Single substitutions in a minibinder against a Vitreoscilla DUF2513 domain-containing protein

The target was a DUF2513 domain-containing protein from Vitreoscilla, or possibly one domain of it.

Target sequence: MKCDWNLIYAILLILEEKGSAALPSNQIKIEKFSTEQIHYHCQLLYEREFISGKKMSNGNEKYINIINMTWEGHEFLDSLRAEPI

Starting binder sequence: QTALERRILITLLRHEVRRIRRRYAERGEEVSKRELIEEVIEELRDFLKGESREEVEEIIESLIQ

In silico complex, binder last:
């Protein structure tokens, strides 16, 4: 599956707004993206240490129980919005 | 690819360059320009699957210089 940069950005914005509230990746709903796409992108963010959480497996369902965006995740998102084109 | 998508890509590559340089500095080690480019691409392999390798290398080279 390929990385969709719009999905990366959308996930980080959702996590920034939620703050410290835990959020399972399979409960994230973003228009035009499947639960499978959202999980894959959360996994990319988790492995790159932009988000903190725990990988979960419940039968055939896999998701990440996201605790928060990490310091690096916040710095990345801030850099993205602060940089001129 | 939109301007926003390209901005996100460039920002991610810059972030990774800085992260790798920090690791080498913390270890008191040096890294060549070529090795830095290769390591950035390897660390971000799954993020970069849909990107042109040549374009990614050009961006990283500009970030290092």
């Amino acid at each position: 599956m390929k990385c969709d940069w719009n999905l990366i950005y959308a996930i980080l914005l959702i996590l920034e707004e939620k703050g410290s509230a835990a959020l399972p990746s399979n409960q994230i709903k973003i228009e035009k993206f499947s639960t499978e796409q959202i999980h894959y992108h959360c996994q990319l963010l988790y492995e790159r240490e932009f988000i903190s959480g725990k990988k979960m497996s419940n039968g055939n369902e896999k998701y990440i129980n996201i605790i928060n965006m990490t310091w690096e995740g916040h710095e990345f998102l801030d850099s993205l919005r602060a940089e001129p084109i | 690819q939109t301007a926003l998508e390209r901005r996100i890509l460039i920002t991610l590559l810059r972030h990774e360059v800085r992260r790798i340089r920090r690791r080498y500095a913390e270890r008191g080690e040096e890294v060549s320009k070529r090795e830095l480019i290769e390591e950035v691409i390897e660390e971000l392999r799954d993020f970069l699957k849909g990107e042109s390798r040549e374009e990614v290398e050009e961006i990283i080279e500009s970030l290092i210089q």

All structures and effects described here were predicted rather than measured, and real binding may differ.

Trial 1. Tryptophan was put in place of Leu12, which lay in the binder's first helix against target Trp5, Phe50 and Phe76. Following this substitution, the target was predicted to be bound far worse than by the starting design, which remained the incumbent, or best design so far. Trp12 kept those contacts and reached target Ile8, Leu45 and Arg48, but binder Arg7 stopped packing against target Leu80 and binder Arg19 lost its salt bridge to target Glu49. The bulky ring probably unsettled the helix.

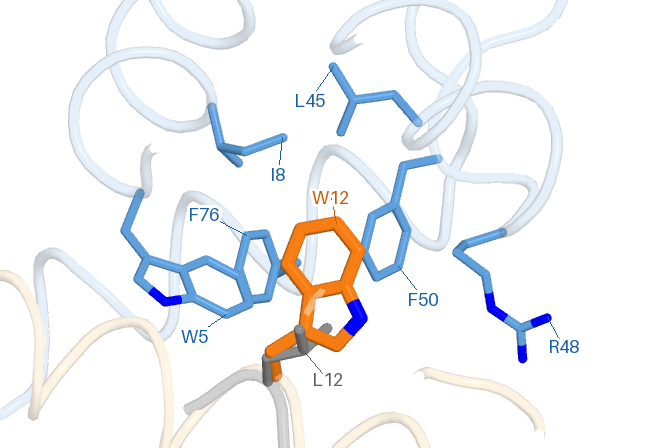
Tryptophan (orange) in place of binder Leu12 (gray), with target Trp5, Ile8, Leu45, Arg48, Phe50 and Phe76 (blue). The close-ups each come from a single predicted structure, whose polar contacts are dashed; the text goes by what most predictions agree on, which may be fewer bonds.

Trial 2. Asparagine was put in place of Arg14, a first-helix residue that only grazed target Glu83. In this variant, predicted binding was about as strong as in the incumbent, which was retained. Asn14 had no lasting target contact, suggesting that the arginine had contributed little.

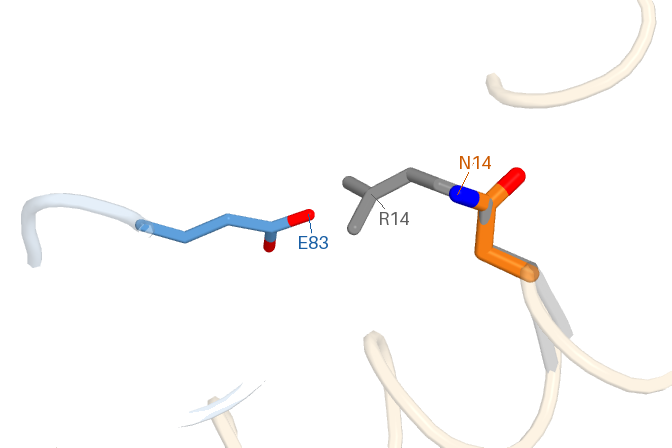
Asparagine in place of binder Arg14, with target Glu83.

Trial 3. Tryptophan was put in place of Leu44, which brushed target Arg48 from the binder's second helix. Modelled in complex with the target, the variant seemed a far weaker binder and was dropped. Trp44 rested against target Arg48 and Phe50, while the first helix lost packing against target Asn6, Tyr9 and Leu80. Added bulk on one helix may have dislodged the other.

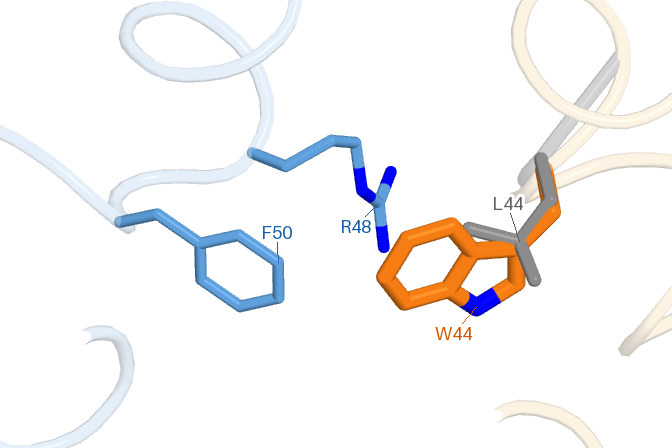
Tryptophan in place of binder Leu44, with target Arg48 and Phe50.

Trial 4. Aspartate was put in place of binder Ile8, a first-helix residue nestled among target Trp5, Tyr9 and Leu80. This substitution greatly worsened predicted binding and was discarded. The binder shifted, Asp8 hydrogen-bonded to target Ser79 and the Leu80 backbone, and binder Glu5 lost its hold on target Trp5 and Asn6. Burying a charge in this hydrophobic patch was probably too costly.

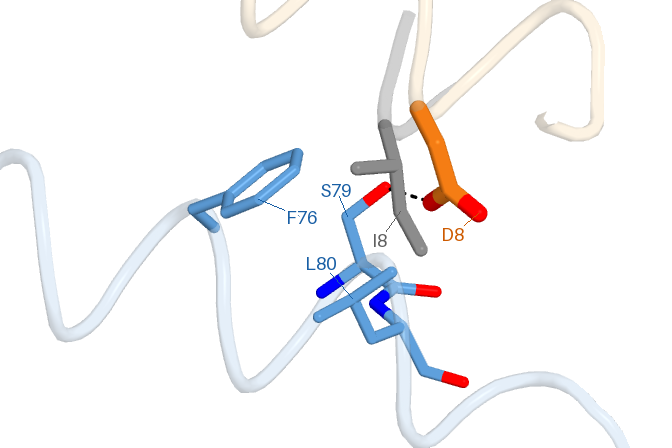
Aspartate in place of binder Ile8, with the old binder overlaid on the new pose beside target Phe76, Ser79 and Leu80.

Trial 5. Histidine was put in place of Arg7, a first-helix residue that leaned on target Leu80 and hydrogen-bonded to its backbone. With this substitution, the binder was expected to bind more tightly, and it became the incumbent. His7 hydrogen-bonded to the backbones of target Leu80 and Glu83 and lay against Glu83 and Ile85. The compact polar ring apparently suited the target's terminal loop better than a long, flexible chain.

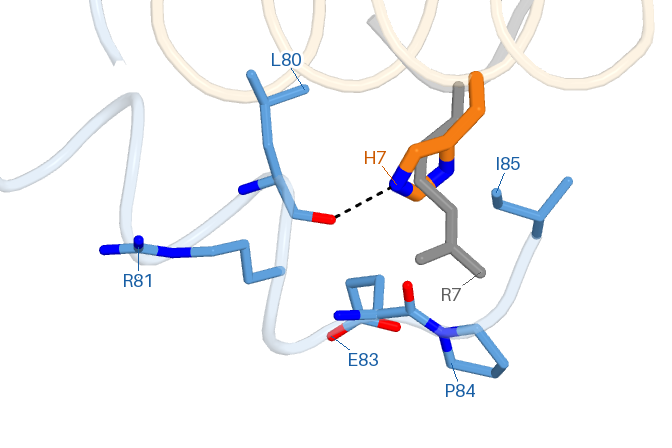
Histidine in place of binder Arg7, with target Leu80, Arg81, Glu83, Pro84 and Ile85.

Trial 6. Phenylalanine was put in place of Leu12, the first-helix contact for target Trp5, Phe50 and Phe76. The modelled interaction lost strength against the incumbent, so leucine stayed. Phe12 met the same partners, leaving the loss unexplained by contacts, although it too may have been oversized.

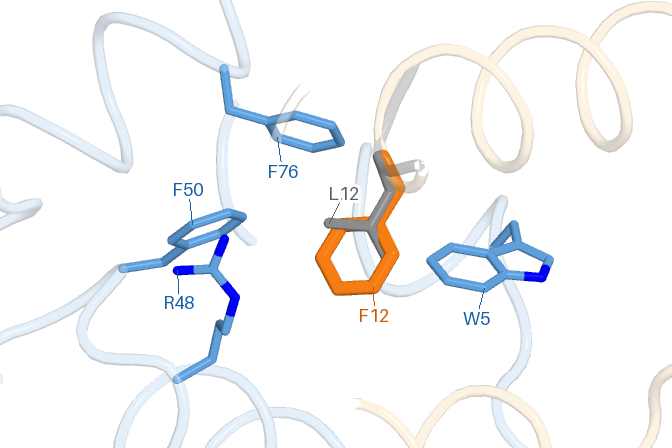
Phenylalanine in place of binder Leu12, with target Trp5, Arg48, Phe50 and Phe76.

Trial 7. Valine was put in place of Phe47, which extended from the second helix to target Trp5, Ile8, Leu44 and Arg48. Following this substitution, the target was predicted to be bound far worse than by the incumbent, which stood. Val47 touched target Cys3, Trp5 and Leu44 but no longer Ile8 or Arg48, and was probably too short to fill the site.

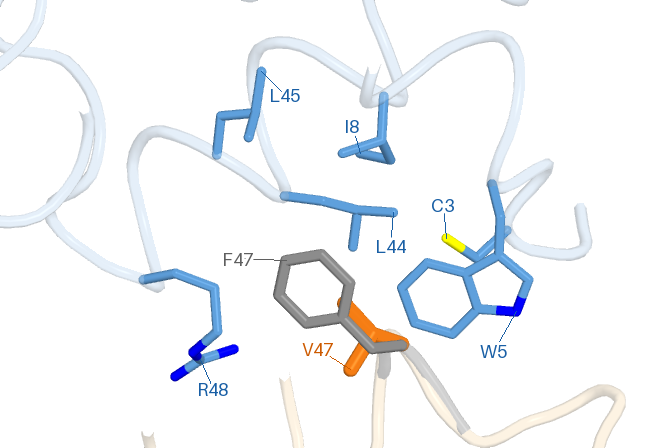
Valine in place of binder Phe47, with target Cys3, Trp5, Ile8, Leu44, Leu45 and Arg48.

Trial 8. Aspartate was put in place of Glu51, a binder loop residue hydrogen-bonded to target Trp5. In this variant, computed binding was weaker than in the incumbent, so glutamate stayed. Asp51 made only slight contact with that tryptophan. Although it kept the charge, it was one carbon shorter and probably could not reach far enough for the hydrogen bond.

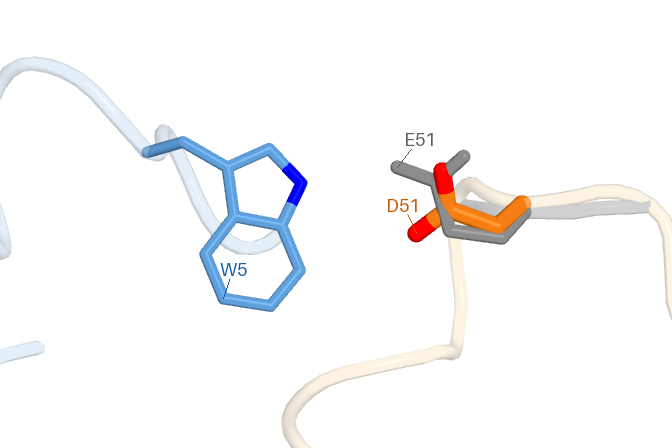
Aspartate in place of binder Glu51, with target Trp5.

Trial 9. Methionine was put in place of Glu16, a first-helix residue salt-bridged to target Arg48. Modelled with the target, the variant seemed a stronger binder and became the incumbent, with His7 retained. Met16 merely grazed target Phe50, so the benefit was probably indirect. Binder Arg19 exchanged a close, like-charge contact with target Arg48 for a hydrogen bond to its backbone and settled against target Glu72, while binder Arg22 reached target Trp71.

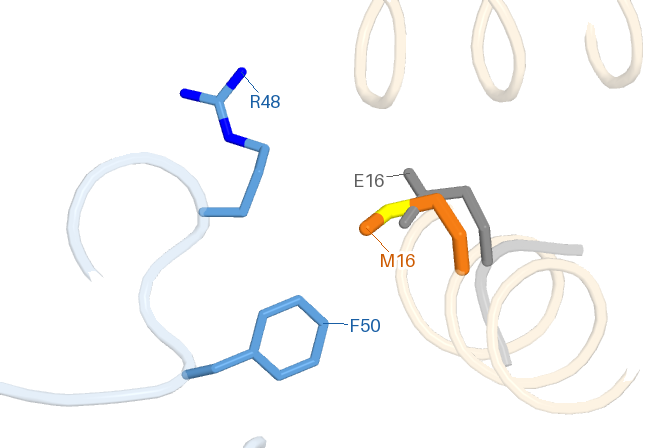
Methionine in place of binder Glu16, with target Arg48 and Phe50.

Trial 10. Lysine was put in place of Glu43, a second-helix residue that held target Arg48 through a salt bridge and a backbone hydrogen bond. This substitution left predicted binding about the same and was not adopted. Lys43 kept only the hydrogen bond. Either the salt bridge mattered little, or a new one between binder Arg23 and target Glu49 compensated.

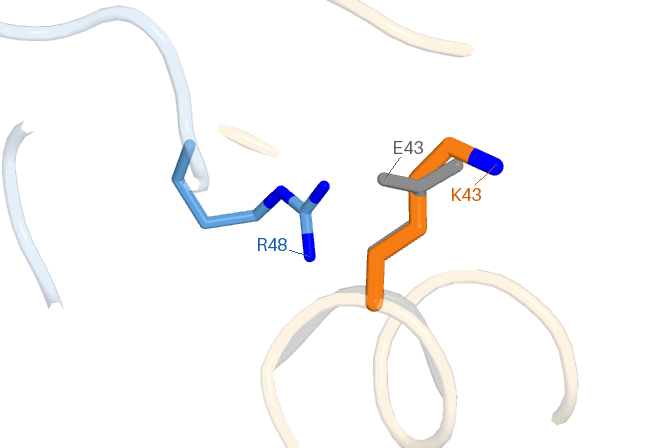
Lysine in place of binder Glu43, with target Arg48.

Trial 11. Valine was put in place of Leu12, which still faced target Trp5, Phe50 and Phe76. With this substitution, the binder was expected to bind less tightly, and the incumbent stood. Val12 lost the contact with target Phe50. Since larger residues had also fared worse, leucine appeared to have the best-fitting size and shape.

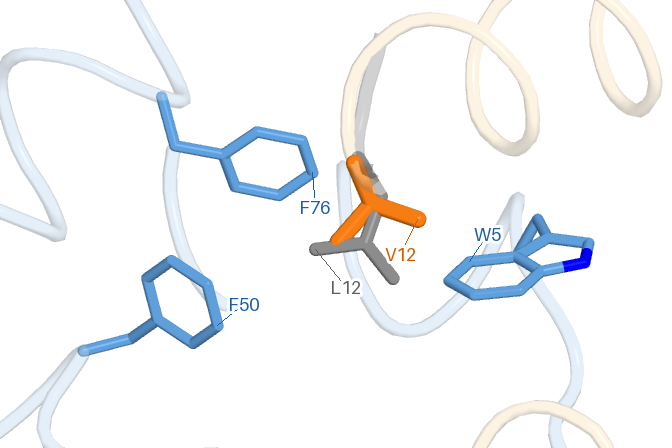
Valine in place of binder Leu12, with target Trp5, Phe50 and Phe76.

Trial 12. Alanine was put in place of Arg19, a first-helix residue that hydrogen-bonded to the backbone of target Arg48 and lay against target Glu72 in a salt bridge. The modelled interaction lost strength against the incumbent, so arginine stayed. Ala19 only brushed target Arg48, and binder Arg22 lost contact with target Trp71 and Glu72, suggesting that Arg19 had supported a wider polar network.

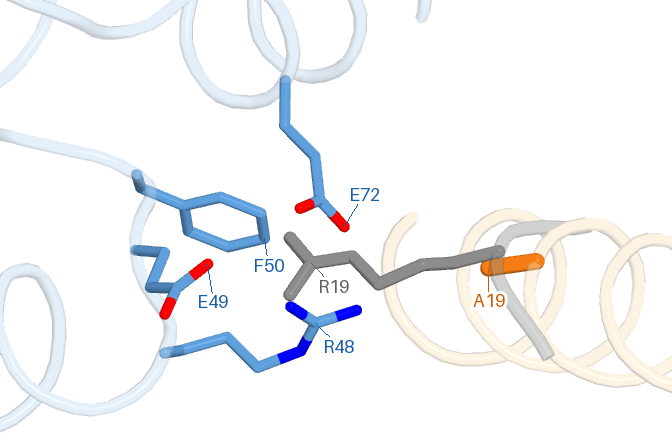
Alanine in place of binder Arg19, with target Arg48, Glu49, Phe50 and Glu72.

Trial 13. Isoleucine was put in place of Arg19, the binder's link between target Arg48 and Glu72. Following this substitution, the target was predicted to be bound worse than by the incumbent, which was kept. Ile19 rested on target Glu72 but made neither polar bond. Hydrophobic bulk apparently could not replace them.

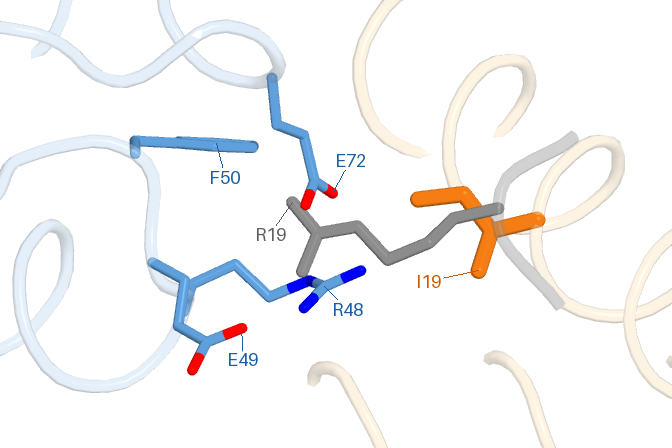
Isoleucine in place of binder Arg19, with target Arg48, Glu49, Phe50 and Glu72.

Trial 14. Phenylalanine was put in place of Arg22, a first-helix residue that lay on target Trp71 and formed salt bridges with Glu72 and Glu75. In this variant, predicted binding was weaker than in the incumbent, which stood. Phe22 found no stable partner on the target, probably because an uncharged ring offered little to this acidic patch.

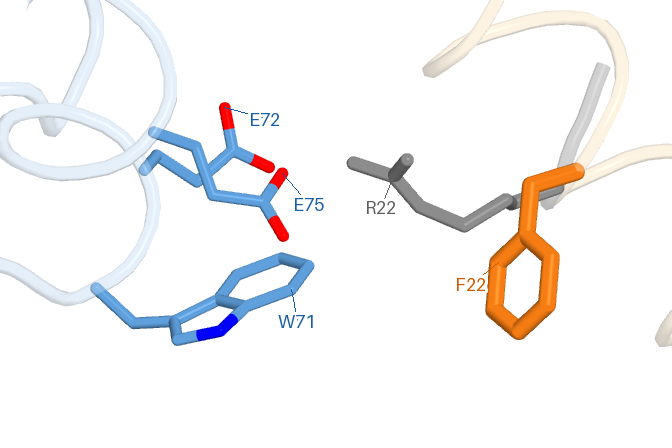
Phenylalanine in place of binder Arg22, with target Trp71, Glu72 and Glu75.

Trial 15. Lysine was put in place of Arg19, which bridged target Glu72 and the Arg48 backbone. Modelled in the complex, the variant seemed a weaker binder and was dropped. Lys19 kept the salt bridge but lost the hydrogen bond and sat near the positive charge of target Arg48. Taken with alanine and isoleucine, this suggested that the site needed arginine's branched hydrogen-bonding tip as well as its charge.

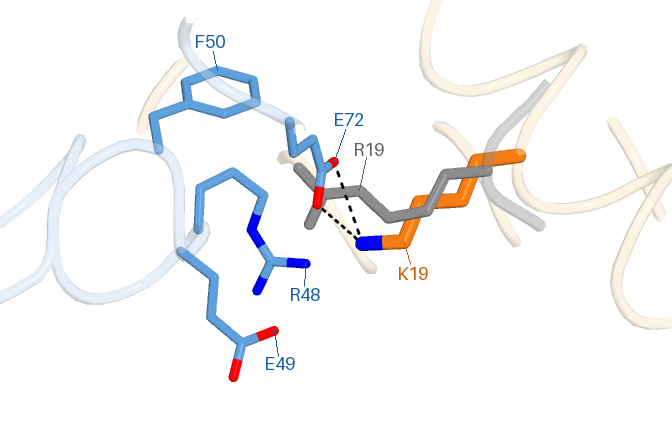
Lysine in place of binder Arg19, with target Arg48, Glu49, Phe50 and Glu72.

Trial 16. Valine was put in place of Phe47, which in the Met16 incumbent touched target Trp5, Ile8, Leu44, Leu45, Arg48 and Phe50. This substitution worsened predicted binding and was discarded. As in trial 7, where the loss was larger, Val47 reached only target Cys3, Trp5 and Leu44, probably leaving the site underfilled.

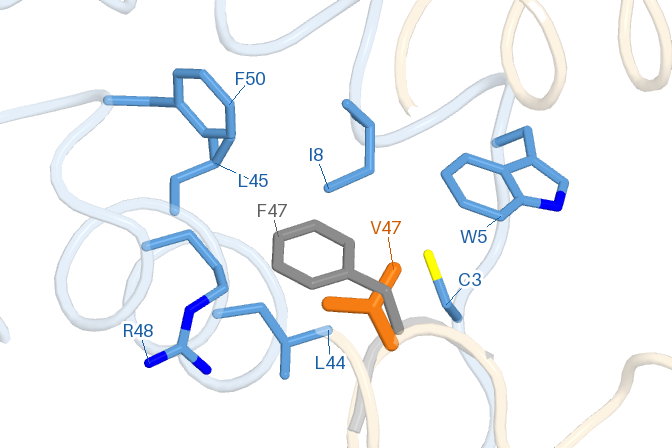
Valine in place of binder Phe47, with target Cys3, Trp5, Ile8, Leu44, Leu45, Arg48 and Phe50.

Trial 17. Tyrosine was put in place of His15, a first-helix residue that sat among target Phe50, Glu72, Glu75 and Phe76 and hydrogen-bonded to Glu72. With this substitution, the binder was expected to bind far less tightly, so histidine stayed. Tyr15 retained only the packing against target Phe50 and Glu72, and binder Arg19 lost its hydrogen bond to the target Arg48 backbone. The longer ring probably fitted poorly and disturbed its neighbor.

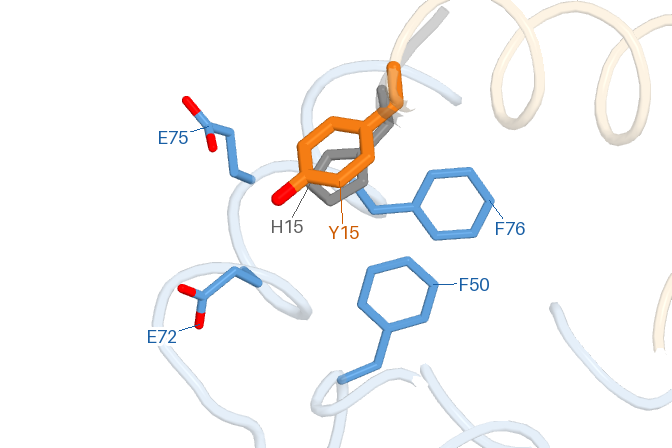
Tyrosine in place of binder His15, with target Phe50, Glu72, Glu75 and Phe76.

The best design overall was that of trial 9, with histidine in place of Arg7 and methionine in place of Glu16. It was predicted to bind far better than the starting design, and its interface was modelled with confidence.

Final binder sequence: QTALERHILITLLRHMVRRIRRRYAERGEEVSKRELIEEVIEELRDFLKGESREEVEEIIESLIQ

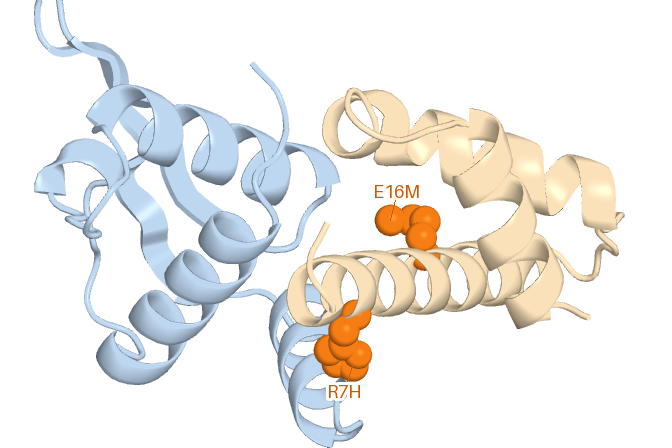
The final complex, with the target pale blue, the binder pale orange, and the substituted His7 and Met16 side chains as orange spheres.

The predictions favored a closely fitted hydrophobic core: binder Ile8 against target Trp5, Tyr9 and Leu80, a medium-sized leucine at binder position 12 among the target's aromatic rings, and a large phenylalanine at position 47. Around this core they favored histidine at position 7 for the target's terminal loop, histidine at 15 and arginines at 19 and 22 for the acidic patch around target Glu72, and glutamate at 51, long enough to hydrogen-bond to target Trp5. Methionine was preferred to glutamate at position 16, despite the loss of a salt bridge, while positions 14 and 43 each tolerated the one substitution tried.

The predictions argued against aspartate at binder position 8, larger rings at 12, 15 or 44, shorter side chains at 12, 47 or 51, and every tested replacement of Arg19 or Arg22, including the charge-preserving lysine at 19.